# Refining a minibinder against dihydrofolate reductase

The target, dihydrofolate reductase from Pseudomonadota: MEVIMIAAMAQNRVIGNKNDIPWRIKEDFQHFQQHTIGHPIIMGRNTFKSLPGHLKDREYIILTRFPISGYTCFESIKEALDYCHIKNYNKAFLIGGAKVYEEGLKHSDTILLTEIEKPFKGDTYFPEIPKTDWKLTEIVREYSEENDFNYSFNTYIKK

The starting binder, 68 residues long: QRSFEITREDVIEYVNELFRDIMKKIGFGDDYDLWMYITELKYEYEVLVYLHYDGEDHEYTLYIDKRR

Modelled complex:
Amino acid sequence: MEVIMIAAMAQNRVIGNKNDIPWRIKEDFQHFQQHTIGHPIIMGRNTFKSLPGHLKDREYIILTRFPISGYTCFESIKEALDYCHIKNYNKAFLIGGAKVYEEGLKHSDTILLTEIEKPFKGDTYFPEIPKTDWKLTEIVREYSEENDFNYSFNTYIKK
Amino acid sequence: QRSFEITREDVIEYVNELFRDIMKKIGFGDDYDLWMYITELKYEYEVLVYLHYDGEDHEYTLYIDKRR
């Protein structure tokens, strides 16, 4: 099973501000949809509560000490991944927040990271990616005409 | 007089419920993707909604008053 962290971050590593996403990039949401559909998505409780949408054909797996009725819940990433393995999932996605990404560096095979070439004000950050452990293998450069900034879809593979 | 103002979390809840009801009425149930971007203005929230169902993309802009 491939374990994938998927995120978008500003040039200053911001991933959120007060449970909001500071940018509006339609193509980043389409990238997220294309990669995650049909696979489980693993998130912290705060990310779940602030999720600004609905995502079909994805099992929501919530990391929390206080189970939420109607949802699959575990206390740790390891337990969630063990569940995904037992379910015969081929991929599992870590979708945030910052604490989940930080812990996820130990469990993940791949990082799909949208890197926006503009700083944003924020209070949550993507962890530093240790270059000793991770190799940048693909960069797909894009320009957002609507927002007037550059961004890229970057793929990191664990060495 | 100040009343309780609608929060960003309230907007998310409202927009999610609105589209869930619409999708149910038109026969798609939960078979859709919905994503929203919320911009807080002085008197309202501007909500850009991306909706994907039946292989097609739809976009909407909603304005939601902050006051009850």

The site includes the target's loop residues Asn19 to Arg24, a helix carrying Lys26, Phe29 and Gln33, and the stretch from Leu51 to Arg58. The binder meets it mainly with its first strand and the preceding loop, joined by its first helix and two further strands.

All structures and binding effects here are model predictions, not experimental findings. Each design makes one swap in the template, the best sequence so far.

## 1. Methionine 36 to histidine

Computed binding goes down sharply. In the template, this first-strand methionine packs against the target's Pro52 and shares a backbone hydrogen bond with it. With histidine, the model cannot place the binder reliably. A polar ring may fit poorly where a flexible, nonpolar chain lay.

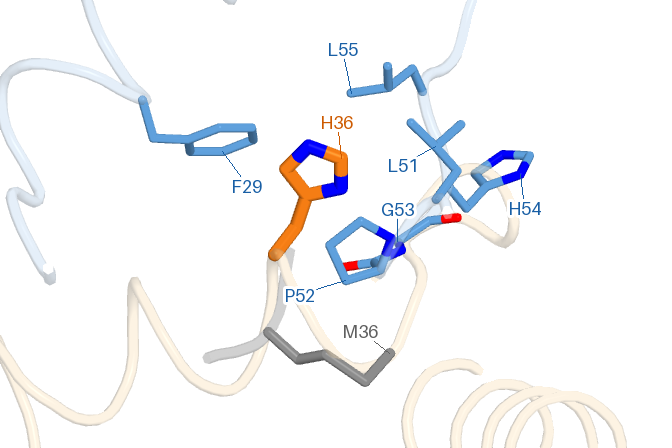
Methionine 36 to histidine, overlaid on the template's pose near the target's Phe29 and Pro52, with the old side chain gray, the new one orange and target residues blue. Each close-up shows one of several predicted models, with close polar atoms joined by dashes; some don't hold up in repeat predictions, and the text doesn't count them.

## 2. Leucine 34 to serine

This design is much less likely to bind, by the model, and has no dependable pose. The binder's Leu34 hydrogen-bonds to the target's His54 backbone to backbone, which serine could also do. The contacts therefore leave the loss unexplained, though leucine may help hold the first strand in shape.

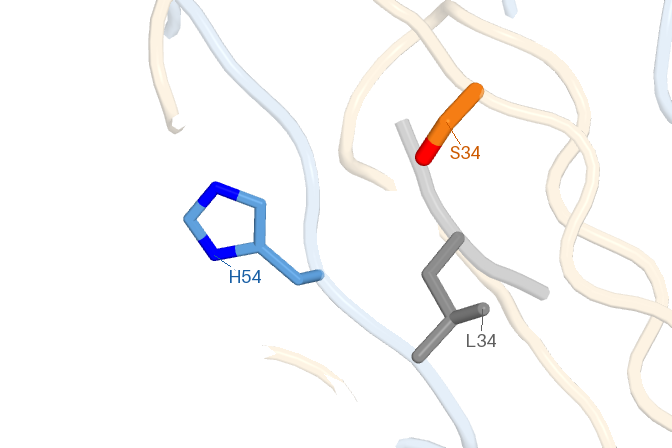
Leucine 34 to serine, overlaid on the template's pose beside the target's His54.

## 3. Aspartate 33 to proline

The swap is predicted to be strongly deleterious. At the start of the first strand, the binder's Asp33 forms a salt bridge with the target's Arg58, hydrogen-bonds to its Gln33 and Lys56 backbone, and packs against its Gln33 and Leu55. Proline offers none of that polar chemistry, which may be why no convincing complex emerges.

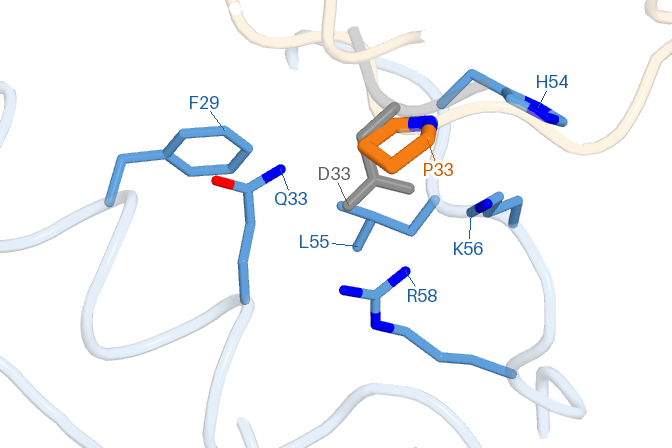
Aspartate 33 to proline, overlaid on the template's pose near the target's Gln33, Leu55, Lys56 and Arg58.

## 4. Tryptophan 35 to phenylalanine

Predicted affinity is lower. From the first strand, tryptophan lies against the target's Phe29, Leu51, Pro52 and Leu55. Phenylalanine keeps Phe29 and Pro52 and adds Ile21, but loses both leucines. Elsewhere, the binder gains contacts with the target's Gln30 and Gln33, yet these apparently cannot make up for a smaller ring on this hydrophobic patch.

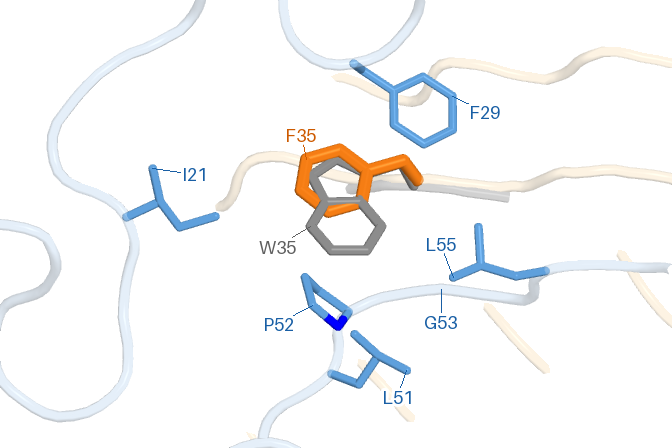
Tryptophan 35 to phenylalanine among the target's Ile21, Phe29, Leu51, Pro52 and Leu55.

## 5. Aspartate 31 to glutamate

Computed binding falls steeply, and the pose becomes uncertain. The binder's Asp31, in the loop before the first strand, forms a salt bridge with the target's Lys56 while sitting near its like-charged Asp57. Glutamate preserves the charge, so aspartate's shorter reach or its effect on loop shape may be what matters.

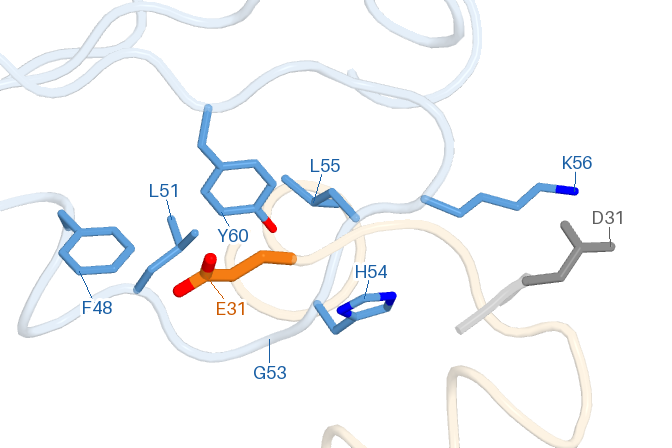
Aspartate 31 to glutamate, overlaid on the template's pose near the target's His54, Leu55 and Lys56.

## 6. Tyrosine 32 to leucine

By the model, the leucine design is far less likely to bind. The binder's Tyr32, in the same loop, packs against the target's His54 and uses its backbone to hydrogen-bond with His54 and Lys56. Leucine yields no trustworthy pose, suggesting that the flat ring helps seat the loop.

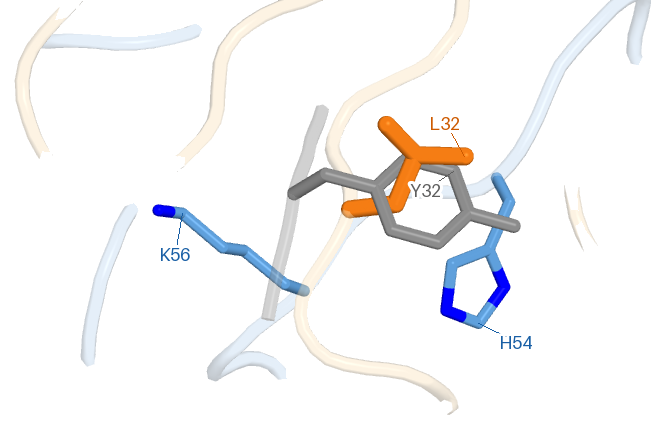
Tyrosine 32 to leucine beside the target's His54 and Lys56.

## 7. Arginine 8 to methionine

This swap is predicted to be deleterious. Arginine reaches from the first helix to form a salt bridge with the target's Asp20 and a hydrogen bond with its Asn19 backbone. Methionine still packs against Asp20 but makes neither bond, the likely cost. The binder's Tyr32 also loses its backbone bond to the target's Lys56, and its Asp33 slips off the target's Leu55.

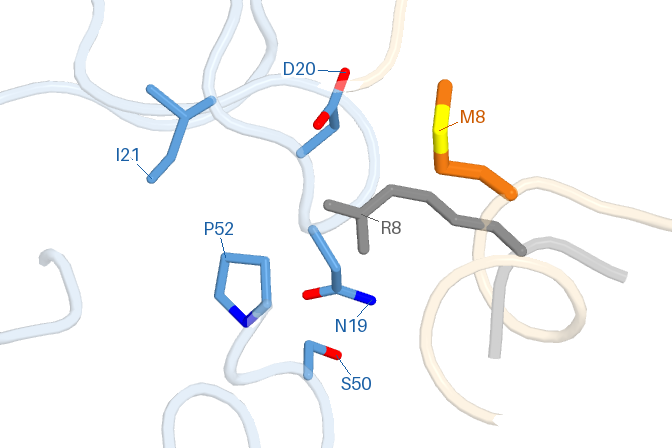
Arginine 8 to methionine next to the target's Asn19 and Asp20.

## 8. Methionine 36 to tyrosine

Predicted affinity is much lower. Methionine's packing and backbone bond with the target's Pro52 give way to a complex the model cannot settle on. Histidine fared the same, so this position may have trouble accommodating a rigid ring.

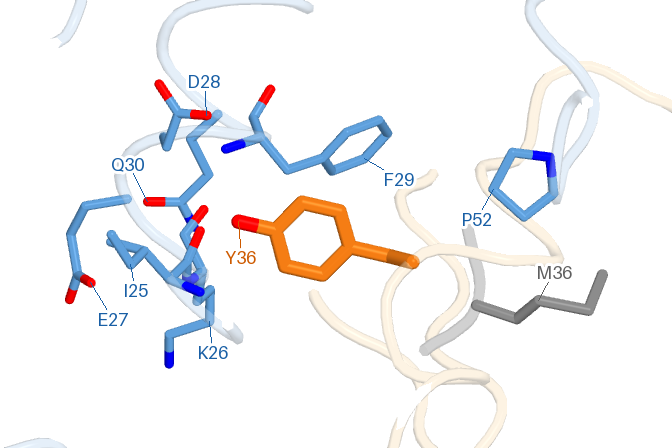
Methionine 36 to tyrosine, overlaid on the template's pose near the target's Lys26, Phe29 and Pro52.

## 9. Histidine 52 to serine

Computed binding goes up. On the second strand, histidine only grazes the target's Gln33, whereas serine hydrogen-bonds to it. The binder's Asp33 stops packing against that glutamine but keeps its own hydrogen bond. A small hydroxyl seems better placed to meet the amide, and this design becomes the template.

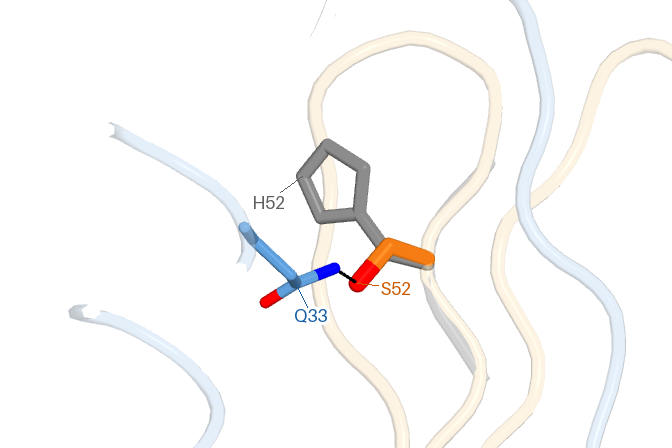
Histidine 52 to serine beside the target's Gln33.

## 10. Serine 52 to glycine

The design is much less likely to bind, by the model. Glycine loses the hydrogen bond to the target's Gln33, and the binder's Asp33 and Tyr37 lose their packing on the target's Leu55 and Trp23, respectively. Smallness alone does not seem to explain serine's advantage, and glycine may also loosen the strand. Serine stays.

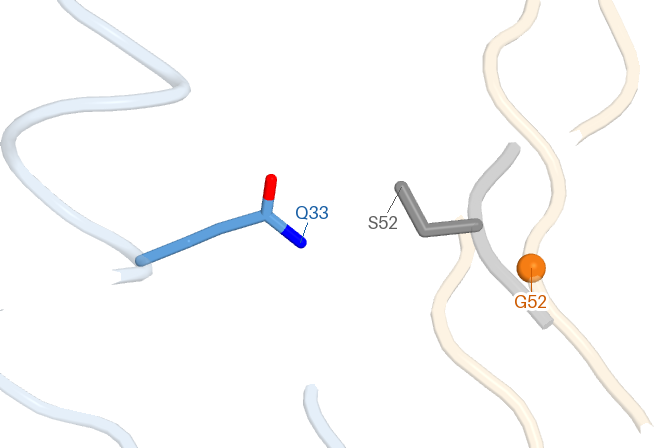
Serine 52 to glycine beside the target's Gln33.

## 11. Aspartate 31 to proline

The model predicts a strongly deleterious effect and finds no reliable pose. Proline removes the salt bridge to the target's Lys56 and constrains the binder's loop. Taken with the glutamate result, this suggests a need for aspartate's particular geometry, beyond its charge.

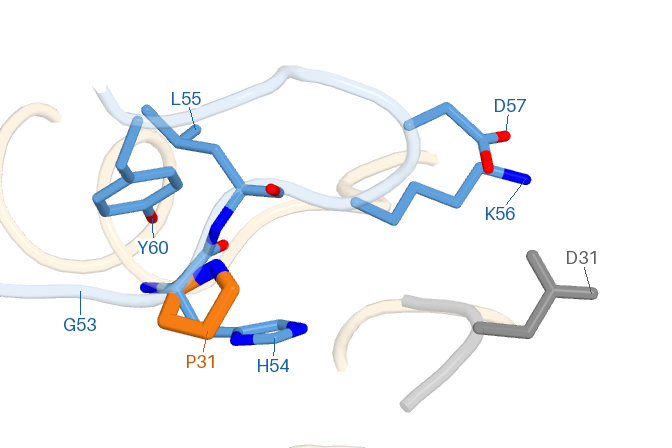
Aspartate 31 to proline, overlaid on the template's pose near the target's Lys56 and Asp57.

## 12. Glutamate 59 to isoleucine

Predicted affinity is far lower. The binder's Glu59, on the third strand, forms a salt bridge with the target's Lys26. With isoleucine the binder's placement is unresolved, plausibly because a hydrocarbon side chain cannot pair with the lysine's charge.

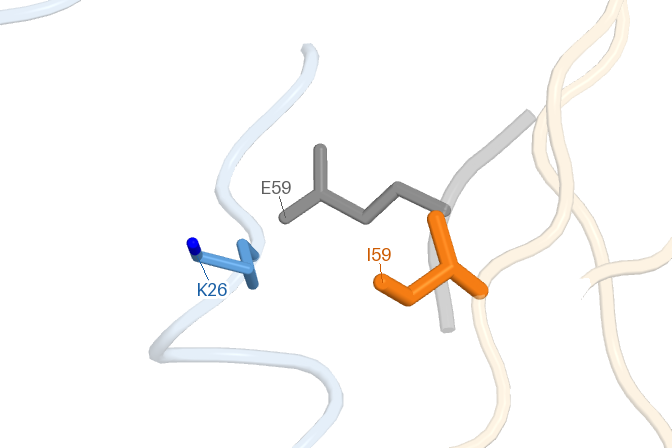
Glutamate 59 to isoleucine, overlaid on the template's pose beside the target's Lys26.

## 13. Tyrosine 50 to leucine

This design is more likely to bind, by the model. Both side chains pack from the second strand against the target's Lys26 and Phe29. With leucine, the binder's Trp35 also reaches the target's Ile21, and its Tyr37 packs against the target's Ile25. The compact nonpolar group may let the neighboring strand settle closer. Leu50 joins Ser52 in the template.

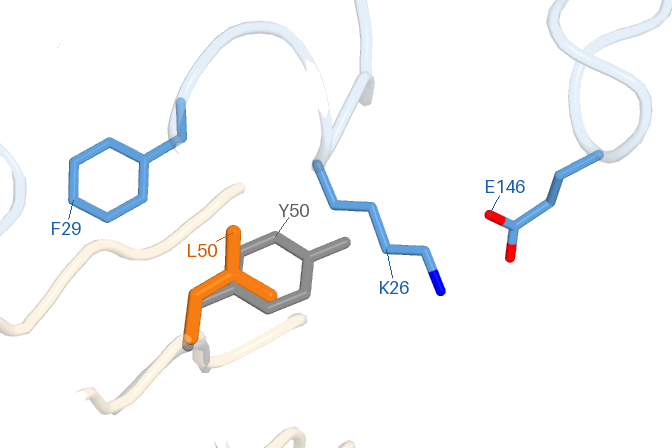
Tyrosine 50 to leucine near the target's Lys26, Phe29 and Glu146.

## 14. Glutamate 9 to leucine

The swap is predicted to be neutral. This first-helix glutamate has no lasting target contact, and leucine merely brushes the target's Lys49 and Ser50, probably too lightly to help. The binder's Trp35 loses touch with the target's Ile21. The template keeps glutamate.

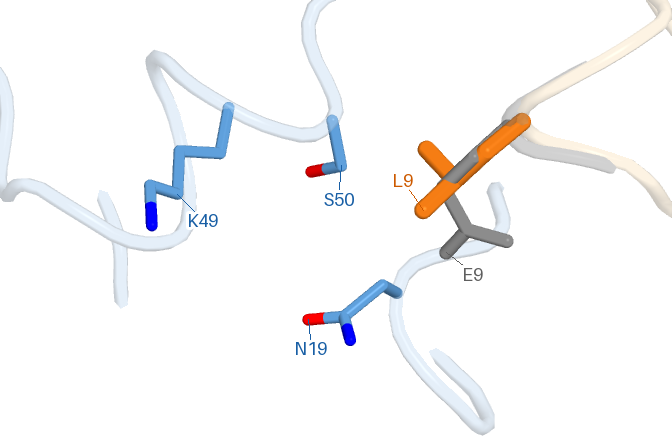
Glutamate 9 to leucine near the target's Asn19, Lys49 and Ser50.

## 15. Phenylalanine 4 to tyrosine

Computed binding is about the same. Neither ring, in the binder's N-terminal loop, makes steady contact with the target, so the added hydroxyl appears to have no partner there. The swap is not kept.

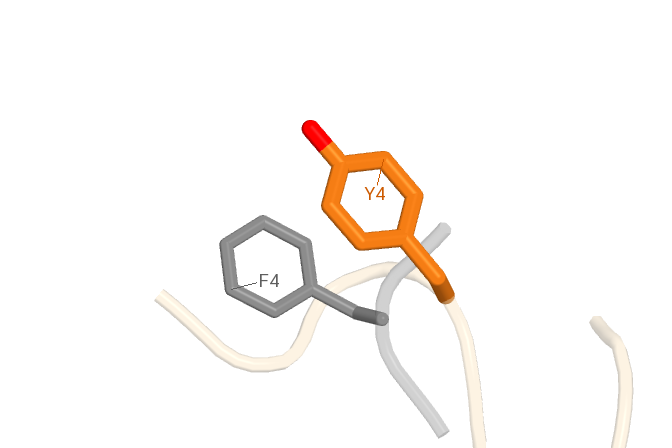
Phenylalanine 4 to tyrosine, with no target residue close enough to draw.

## 16. Leucine 50 to arginine

Computed binding drops heavily. Arginine still packs against the target's Lys26 and adds a salt bridge to its Glu146, but leaves its Phe29. The binder's Leu34 gains contact with the target's Gly53, while its Trp35 loses the target's Ile21 and its Tyr37 loses Trp23 packing and the Ile25 backbone bond. Covering Phe29, as tyrosine and leucine both do, seems worth more than the new charge pair.

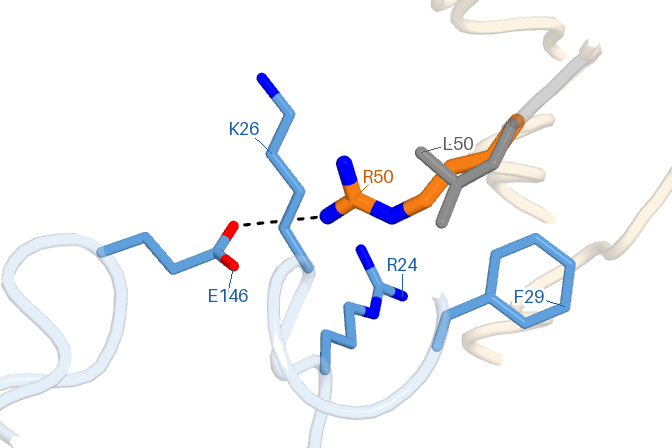
Leucine 50 to arginine among the target's Arg24, Lys26, Phe29 and Glu146.

## 17. Arginine 2 to asparagine

Predicted affinity is essentially unchanged. Neither residue engages the target from this spot near the binder's N-terminus. The binder's Leu48 and Glu59 pick up packing on the target's Lys26 without evident benefit, and the template stands.

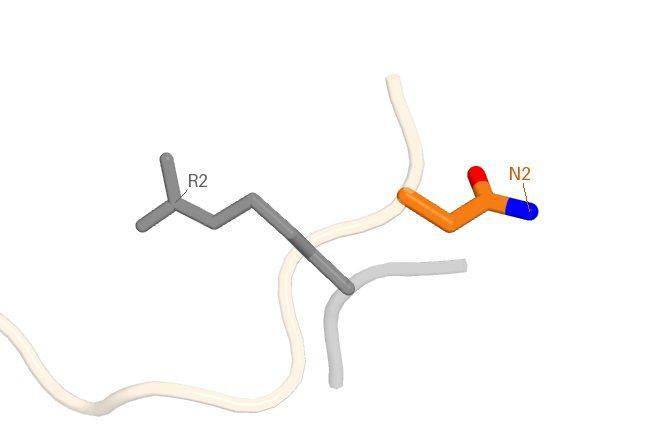
Arginine 2 to asparagine, with the template overlaid on the new pose and no target residue close enough to draw.

## 18. Aspartate 33 to glycine

By the model, binding is far less likely. Glycine only skims the target's His54 and Lys56, giving up aspartate's contacts with its Gln33, Leu55, Lys56 backbone and Arg58. The binder's Tyr32, Trp35 and Ser52 also lose contacts, although its Glu59 gains packing on the target's Lys26. Since rigid proline and flexible glycine both fare badly, the missing carboxylate is the simplest explanation.

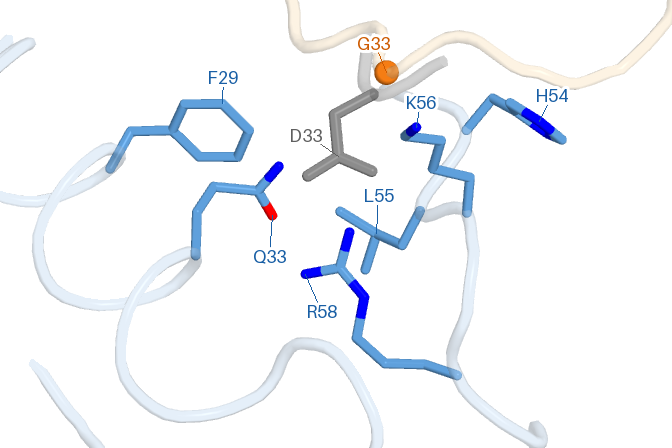
Aspartate 33 to glycine near the target's Gln33, His54, Lys56 and Arg58.

## 19. Asparagine 16 to leucine

The swap is predicted to be beneficial. In the template, this first-helix asparagine lightly touches the target's Gly53 and His54. Leucine packs against Gly53, and the binder's Trp35 now does too. Glycine has no side chain, so a nonpolar group can plausibly lie close against its backbone. Leu16 is kept.

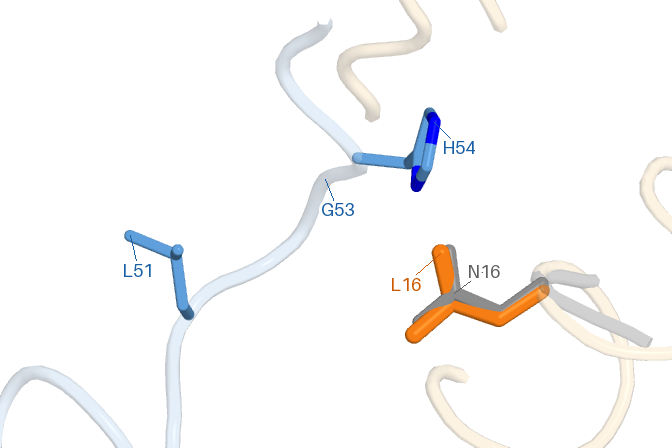
Asparagine 16 to leucine near the target's Leu51, Gly53 and His54.

## The resulting binder

The best design combines histidine 52 to serine, tyrosine 50 to leucine and asparagine 16 to leucine. Its predicted affinity is much higher than the starting binder's, and the model is confident in its interface.

The final sequence: QRSFEITREDVIEYVLELFRDIMKKIGFGDDYDLWMYITELKYEYEVLVLLSYDGEDHEYTLYIDKRR

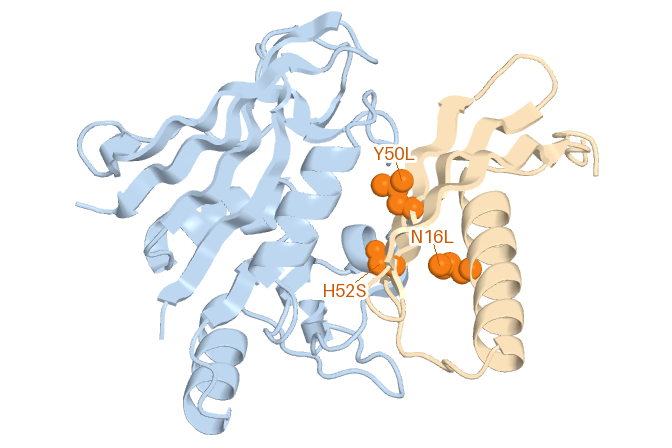
The final complex, with the target pale blue, the binder pale orange and the side chains that differ from the start as orange spheres.

## What this target wants

The predictions favor a binder whose loop and first strand form backbone hydrogen bonds along the target's Pro52, His54 and Lys56. In that segment they prefer tyrosine at 32, leucine at 34 and flexible methionine at 36, with the large ring of Trp35 covering the target's hydrophobic patch from Ile21 and Phe29 to Leu55. Leucines at binder positions 50 and 16 extend the packing over the target's Phe29 and Gly53.

Around this center, the model favors matched polar partners: the binder's Arg8 with the target's Asp20, Asp31 with the target's Lys56, Asp33 with its Arg58, Glu59 with its Lys26, and Ser52 with its Gln33.

The predictions argue against removing those charges, lengthening the binder's Asp31, shrinking its Trp35, or placing rings at 36, arginine at 50, proline at 31 or 33, or glycine at 33 or 52. The swaps tried at binder positions 2, 4 and 9, which have little or no contact with the target, leave computed binding about where it was.